A tyrosine, one of two side by side in a loop, is the most distinctive residue of the site studied here on a DUF2460 domain-containing protein from Acetobacteraceae. The binder is a 73-residue helical miniprotein. All structures and outcomes below are computed predictions, with no experimental check.

Target sequence: MSFHEVRFPDSIAYGATGGPVWSTNVAAVSSGIEQRNQKWTAARHSYNVETGIKTLAHFSQVLAFFHARRGRLFGFRFKDWGDYSTAVSPEIAITANDQAIGTYTGAPLQIAKLYGDAEGSYMRTLRKIVAGTARVAVSGTETLSSGYYPWSVDLNTGLLSFTGSGLTLPTGLAITVGCEFDVPVRFDTDSLSGTYEGWRRLPIRNISIIELRF

Starting binder sequence: SLKNFYPKFGQSPEEFYRAQMRFLRQLVEDHRSGKMPFEPFLKYFRGTIKFMEEQGLDTREAREMLEEVKREQ

This is the structural model for those sequences.
């Protein structure tokens, strides 16, 4: 088992730096004109968390967390405070109509977030859903998980299932969702080091985390 | 705001309209047969009309159906 269902300390994550990374192959041809090719079908998030360590207590939390994951071995949940919900921006409350995720055909629906504009878009799969935050609508009308169209979300895959029968299944209908989500990550180092310098601060070197691919 | 849902999922406006109207006819049938109380019927019916409006679909037939059911109450 290579993933632990725990979240990196939120208060330290708040001070982290980082975000999405794409991989683009760029090559110059004979005339100096460049060619660009997409290498990845999905972005990969990367962060440095040392910028969130403000106290010795914070460092102790990160040290304990690092040992518990055995460095790079076990993945964990990370809150990206700049992009942790399905709303258009973090200050806006989520709604059951935030993201269109498909028409119900009898199969589970993958929770995802759409980014982009008229010229290009990217549908990001959201696999690590925050418990208690999901809201679902059927044809624009919110339904509770125990409502007329009962449903459940697998918090570790981001799959939405309707659990009703016959008339209480929303077959053929548009399904939308809103939720908060975590990024599934791991440490991108097997070593954690700090140096005592001077009388006031503990300088902490790069503590990188990187999104897991599934 | 869920504008343009159907193009994102490969449906034509006509296919999407037919699916919504099929659902609305099912809601009417469920209510008239006693399977669905009036309050949830009204909630989902009105919600579907609003959703159709947001997608730019014609709602006249749907509204006529709703008024007919409301007169039966």
């Amino acid at each position: 088992m290579s993933f632990h269902e725990v979240r990196f300390p939120d208060s330290i994550a708040y001070g982290a730096t980082g975000g999405p990374v794409w991989s683009t192959n760029v090559a110059a041809v004979s005339s100096g004109i460049e060619q660009r090719n997409q290498k990845w079908t999905a972005a990969r998030h990367s962060y440095n968390v040392e910028t969130g360590i403000k106290t010795l207590a914070h460092f102790s939390q990160v040290l304990a967390f690092f040992h518990a994951r055995r460095g790079r071995l076990f993945g964990f949940r990370f809150k990206d405070w700049g992009d942790y919900s399905t709303a258009v921006s973090p200050e806006i409350a989520i709604t059951a109509n935030d993201q269109a995720i498909g028409t119900y055909t009898g199969a589970p629906l993958q929770i995802a977030k759409l980014y982009g504009d008229a010229e290009g878009s990217y549908m990001r799969t959201l696999r690590k859903i925050v418990a208690g935050t999901a809201r679902v609508a059927v044809s624009g009308t919110e339904t509770l998980s125990s409502g007329y169209y009962p449903w459940s979300v697998d918090l570790n895959t981001g799959l939405l299932s309707f659990t009703g029968s016959g008339l209480t299944l929303p077959t053929g209908l548009a399904i939308t969702v809103g939720c908060e989500f975590d990024v599934p990550v791991r440490f991108d180092t097997d070593s954690l080091s700090g140096t005592y310098e001077g009388w006031r601060r503990l300088p902490i070197r790069n503590i990188s985390i990187i999104e897991l691919r599934f | 705001s869920l504008k343009n849902f159907y193009p994102k999922f490969g449906q034509s406006p006509e296919e999407f309209y037919r699916a919504q109207m099929r659902f609305l006819r099912q809601l009417v049938e469920d209510h008239r047969s006693g399977k669905m109380p009036f309050e949830p019927f009204l909630k989902y019916f009105r919600g579907t009309i609003k959703f159709m409006e947001e997608q730019g679909l014609d709602t006249r037939e749907a509204r006529e159906m709703l008024e007919e059911v409301k007169r039966e109450q």

The tyrosines are the target's Y148 and Y149, which meet the binder's second and third helices. The first helix lies against the target strand carrying A100, I101 and G102. Each variant is made from and compared with the current lead, initially the starting design.

## Isoleucine at position 20

Q20I is predicted to weaken binding. The binder's Q20, in helix 2, hydrogen-bonds to target S139, and with isoleucine the binder cannot be placed reliably. A hydrocarbon side chain cannot make that bond, which probably explains the loss.

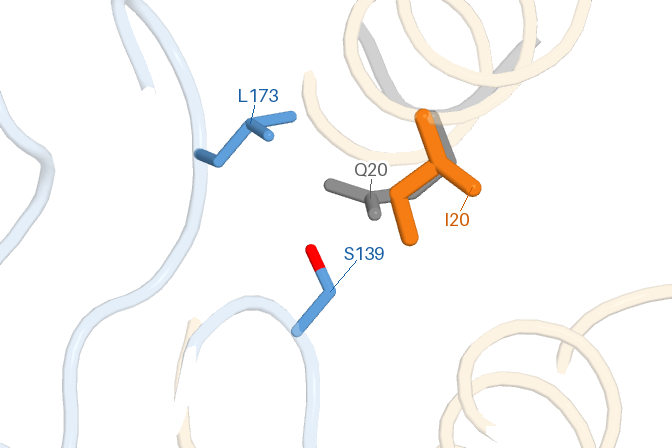
Q20I near target S139 and L173, with the old side chain in gray, the new one in orange and target residues in blue. Dashes in these pictures mark polar contacts in a single prediction; the text goes by what most predictions agree on, which may be fewer bonds.

## Positions 5 and 35

F5Y/K35L leaves predicted binding about the same. In helix 1, tyrosine keeps phenylalanine's contacts with target A100 and A174, reaches T176 and hydrogen-bonds to the G102 backbone. Loop residue 35 touches target L167 as either lysine or leucine. Contacts lost by binder F16 and Q26 may offset the gains, and the lead stands.

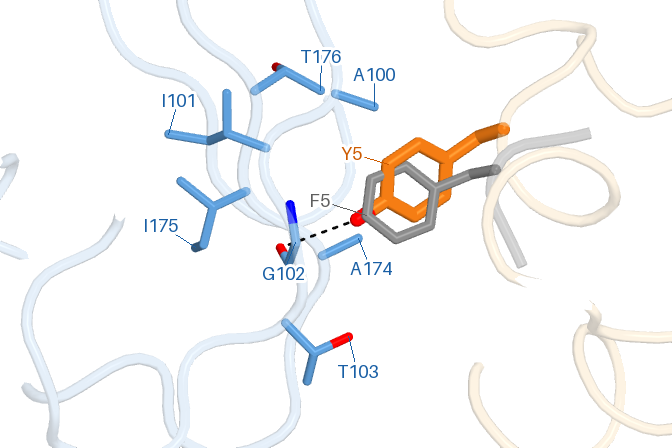
F5Y beside target A100 to T103 and A174 to T176.

## Positions 27 and 36

L27H/M36Q is a poorer predicted binder. In the lead, L27 in helix 2 grazes target Y149, and loop residue M36 rests on Y148. The variant has no dependable binding mode. Added polarity beside the two rings may be unfavorable, but neither mutation can be singled out.

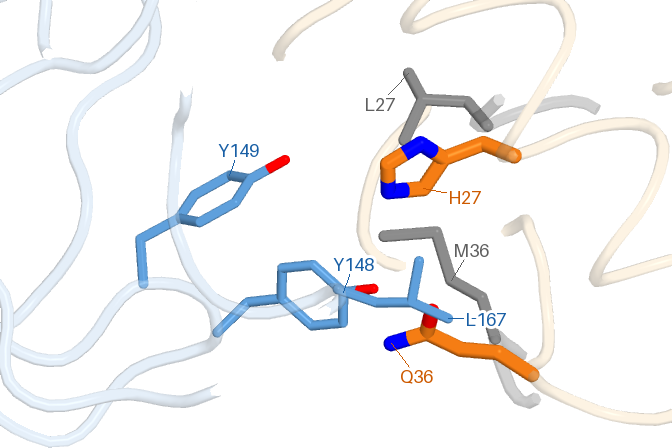
L27H/M36Q laid onto the lead's pose, with target Y148, Y149 and L167.

## Positions 9 and 36

F9M/M36V makes little difference to predicted binding. In helix 1, methionine retains F9's contacts with target A100 and G102 but misses I101, while the shorter valine only brushes Y148 and L167. Binder P40 gains contact with Y148, and Q20 loses its bond to S139, so that bond appears dispensable in this setting. Neither mutation is kept.

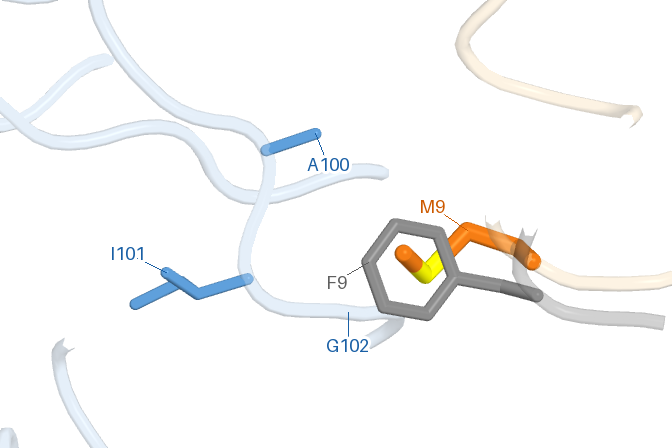
F9M against target A100, I101 and G102.

## Positions 47 and 48

G47R/T48K is predicted to diminish binding. Both original residues, in helix 3, lie just within reach of target S139 and T141. Their long, positively charged replacements yield no credible complex, possibly because there is little room between the helix and this loop.

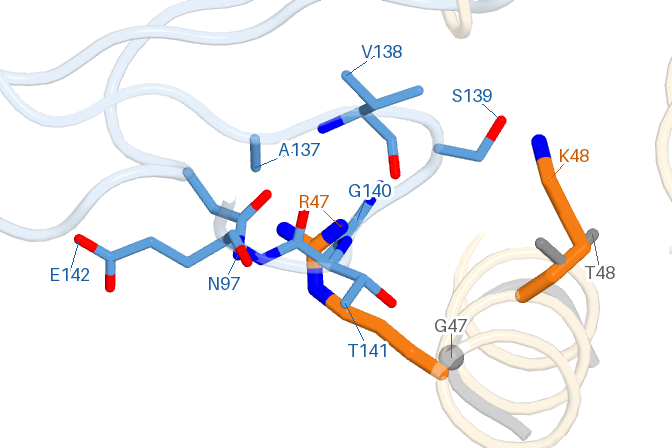
G47R/T48K laid onto the lead's pose, near target N97 and A137 to E142.

## Alanine at position 51

For F51A, the predicted effect is negative. The binder's F51 extends from helix 3 to cover target S139 and A174, and without its ring the binder's placement becomes uncertain. These small target residues seem to need a large partner to fill the space above them.

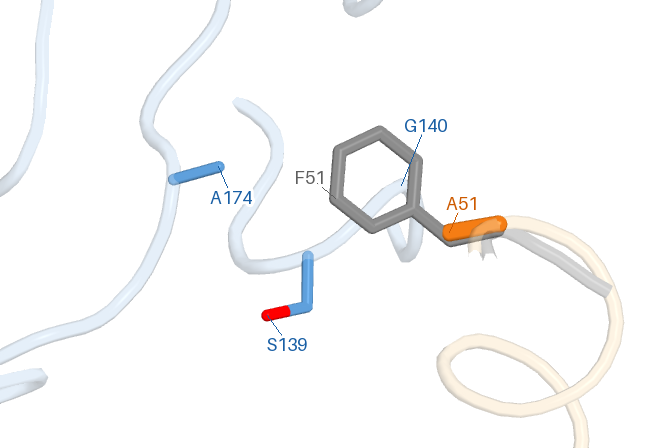
F51A laid onto the lead's pose, with target S139, G140 and A174.

## Positions 8 and 44

K8I/Y44R is predicted to bind more weakly. In the lead, K8 in helix 1 touches target L114, while Y44 in helix 3 nestles against T141, Y148 and Y149 and hydrogen-bonds to T143. No reliable pose emerges for the variant. Replacing a well-enclosed ring with a charge is a plausible cause, though K8I may contribute.

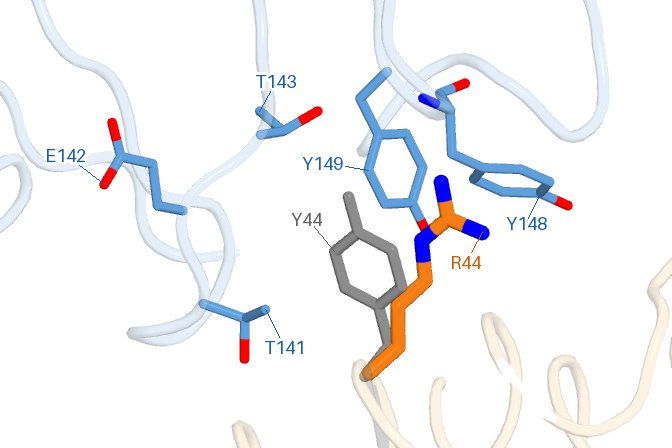
Y44R laid onto the lead's pose, among target T141 to T143, Y148 and Y149.

## Positions 2 and 23

L2S/F23P is a poorer predicted binder. Near the binder's N-terminus, L2 contacts target N97 and T176, and F23 in helix 2 lies against Y149 and L173. The variant cannot be positioned with confidence. Both mutations remove nonpolar surface, and proline, lacking a backbone NH, may also distort the helix.

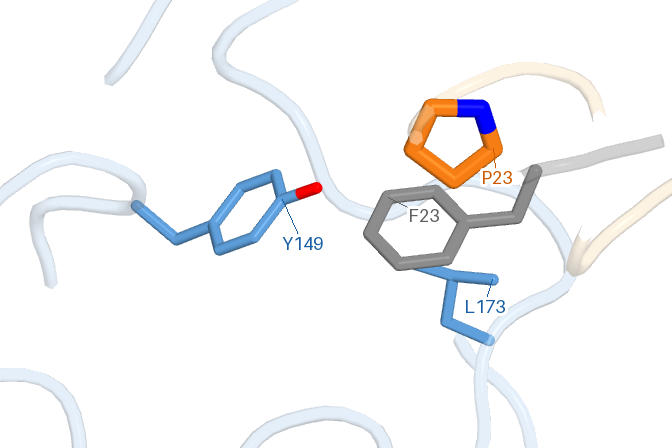
F23P beside target Y149 and L173.

## Positions 20 and 30

Q20V/D30Y is predicted to weaken binding, and its pose is unresolved. Valine, like isoleucine, cannot hydrogen-bond to target S139. Farther along helix 2, a bulky ring replaces the aspartate that touches target L167. Either change could be responsible.

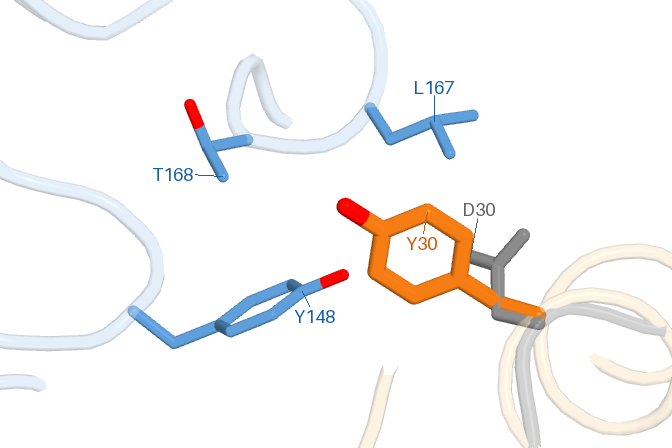
D30Y laid onto the lead's pose, near target Y148, L167 and T168.

## Tyrosine at position 36

With M36Y, predicted binding is essentially unchanged. Tyrosine rests on target Y148 as methionine does, while binder L27 gains contact with Y148 and K8 leaves L114. This loop position seems to accept nonpolar surface of various shapes. The starting design remains the lead.

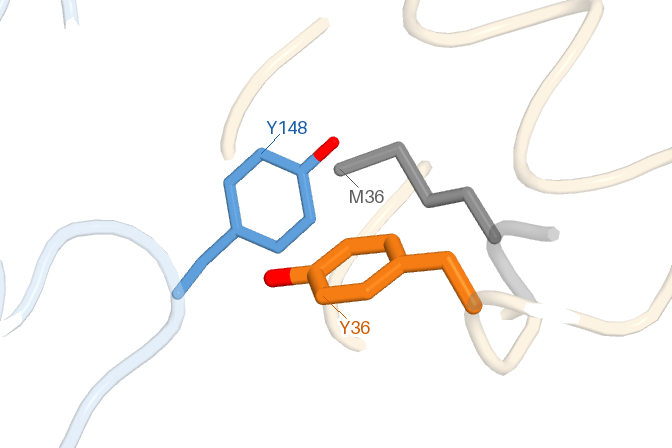
M36Y next to target Y148.

## Histidine at position 23

F23H is predicted to boost binding greatly. Histidine preserves phenylalanine's contacts with target Y149 and L173 and adds a hydrogen bond to Y149, although binder K8 loses touch with L114. A flat ring with polar nitrogens appears well matched to a tyrosine, which offers both an aromatic face and a hydroxyl. This variant becomes the current lead.

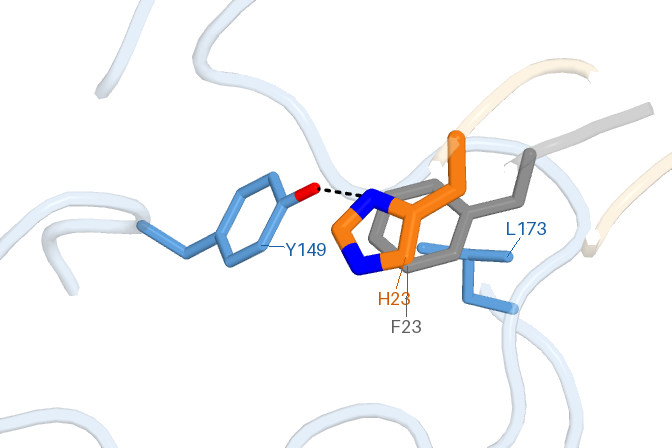
F23H beside target Y149 and L173.

## Positions 5 and 20

F5L/Q20N is predicted to bind more tightly. Leucine keeps only the contact with target A100, while binder F9 now reaches A174 and L2 loses T176. Asparagine maintains the hydrogen bond to S139 with a shorter side chain, which may cost less flexibility to hold in place. The contacts do not clearly explain the gain or show which mutation supplies it. Both are carried forward.

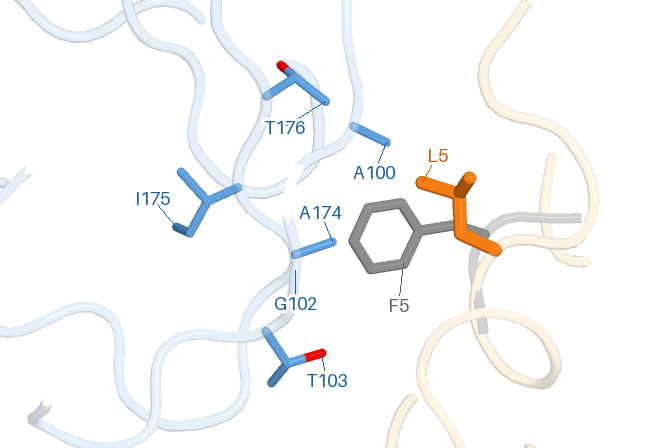
F5L near target A100, G102, T103 and A174 to T176.

## Positions 8 and 44 revisited

K8R/Y44F is predicted to strengthen binding. K8 has no stable partner in the current lead, whereas arginine hydrogen-bonds to the backbone of target A100. Phenylalanine gives up the bond to T143 but stays against T141 and Y148 and picks up Y149, suggesting that the ring matters more than the hydroxyl. Binder Q26 also gains hydrogen bonds to Y148 and the L167 backbone, while F9 and K43 lose contact with A174 and T141, respectively. The credit cannot be divided, and both mutations enter the lead.

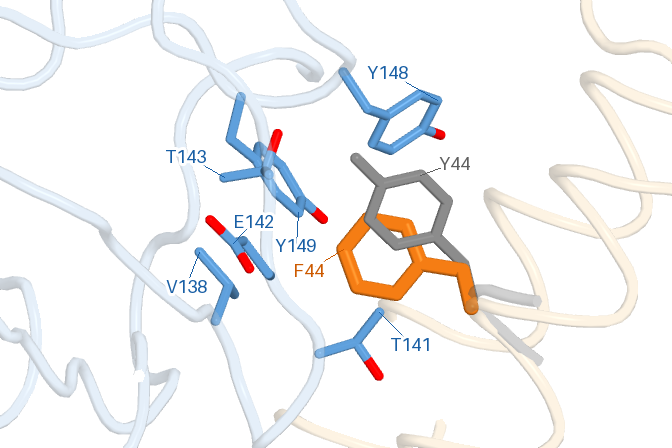
Y44F among target V138, T141 to T143, Y148 and Y149.

## Glycine at position 30

The predicted effect of D30G is negative. In the current lead, D30 lies against target Y148 and hydrogen-bonds to it. Glycine makes no lasting contact, and binder Q26 also loses its bonds to Y148 and L167. The aspartate may therefore help organize this polar network, and glycine could additionally loosen the helix. D30 is retained.

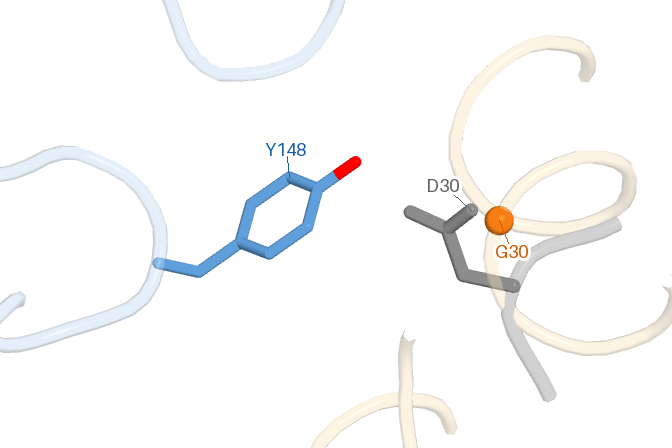
D30G beside target Y148.

## Positions 30 and 47

D30L/G47S is predicted to bind much more weakly. Leucine forfeits the hydrogen bond to target Y148 and finds no steady partner. Serine presses against target T141, which glycine only skims. The missing bond fits the D30G result and crowding at position 47 may add to the loss, but the two effects are not separated.

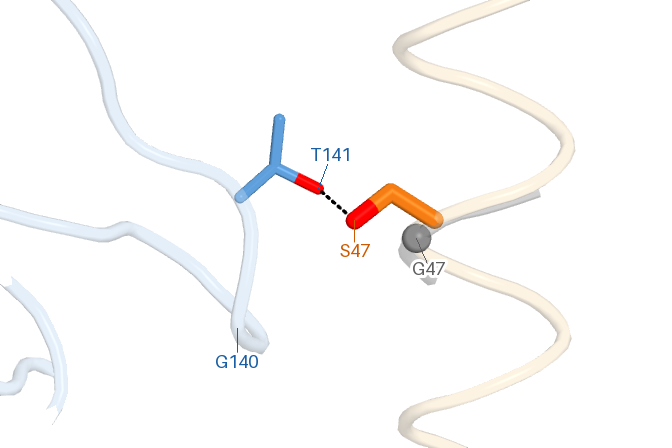
G47S near target G140 and T141.

## The resulting design

The best design combines F5L/K8R/Q20N/F23H/Y44F. It has a confidently modelled interface and is a far better predicted binder than the starting design.

Final binder sequence: SLKNLYPRFGQSPEEFYRANMRHLRQLVEDHRSGKMPFEPFLKFFRGTIKFMEEQGLDTREAREMLEEVKREQ

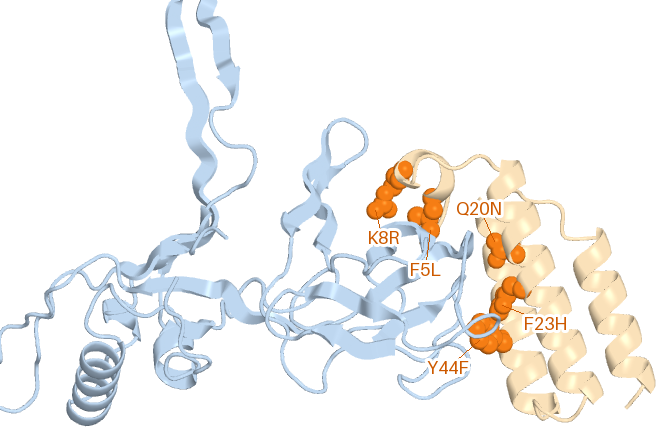
The whole final complex, with the target in pale blue, the binder in pale orange and side chains that differ from the start as orange spheres.

The predictions favor a binder that meets the target's paired tyrosines with both rings and hydrogen bonds. The clearest preference is for histidine at binder position 23, facing Y149. Aspartate at 30, supported by Q26, supplies polar partners for Y148. An aromatic side chain suits position 44, and a large ring at 51 covers S139 and A174. Position 20 favors an amide able to reach S139.

Along the target's A100 strand, the predictions accept several hydrophobic residues at binder positions 5 and 9. Leucine at 5 and arginine at 8 are favored only as members of their respective pairs. Positions 35 and 36 tolerate some variation without predicted benefit.

The predictions disfavor branched hydrocarbons at 20, loss of the aspartate at 30 and truncation of F51. On the less direct evidence of paired mutations, they also argue against proline at 23, arginine at 44, added polarity at 27 and 36 together, and larger side chains at 47 and 48, where helix 3 passes close to the target.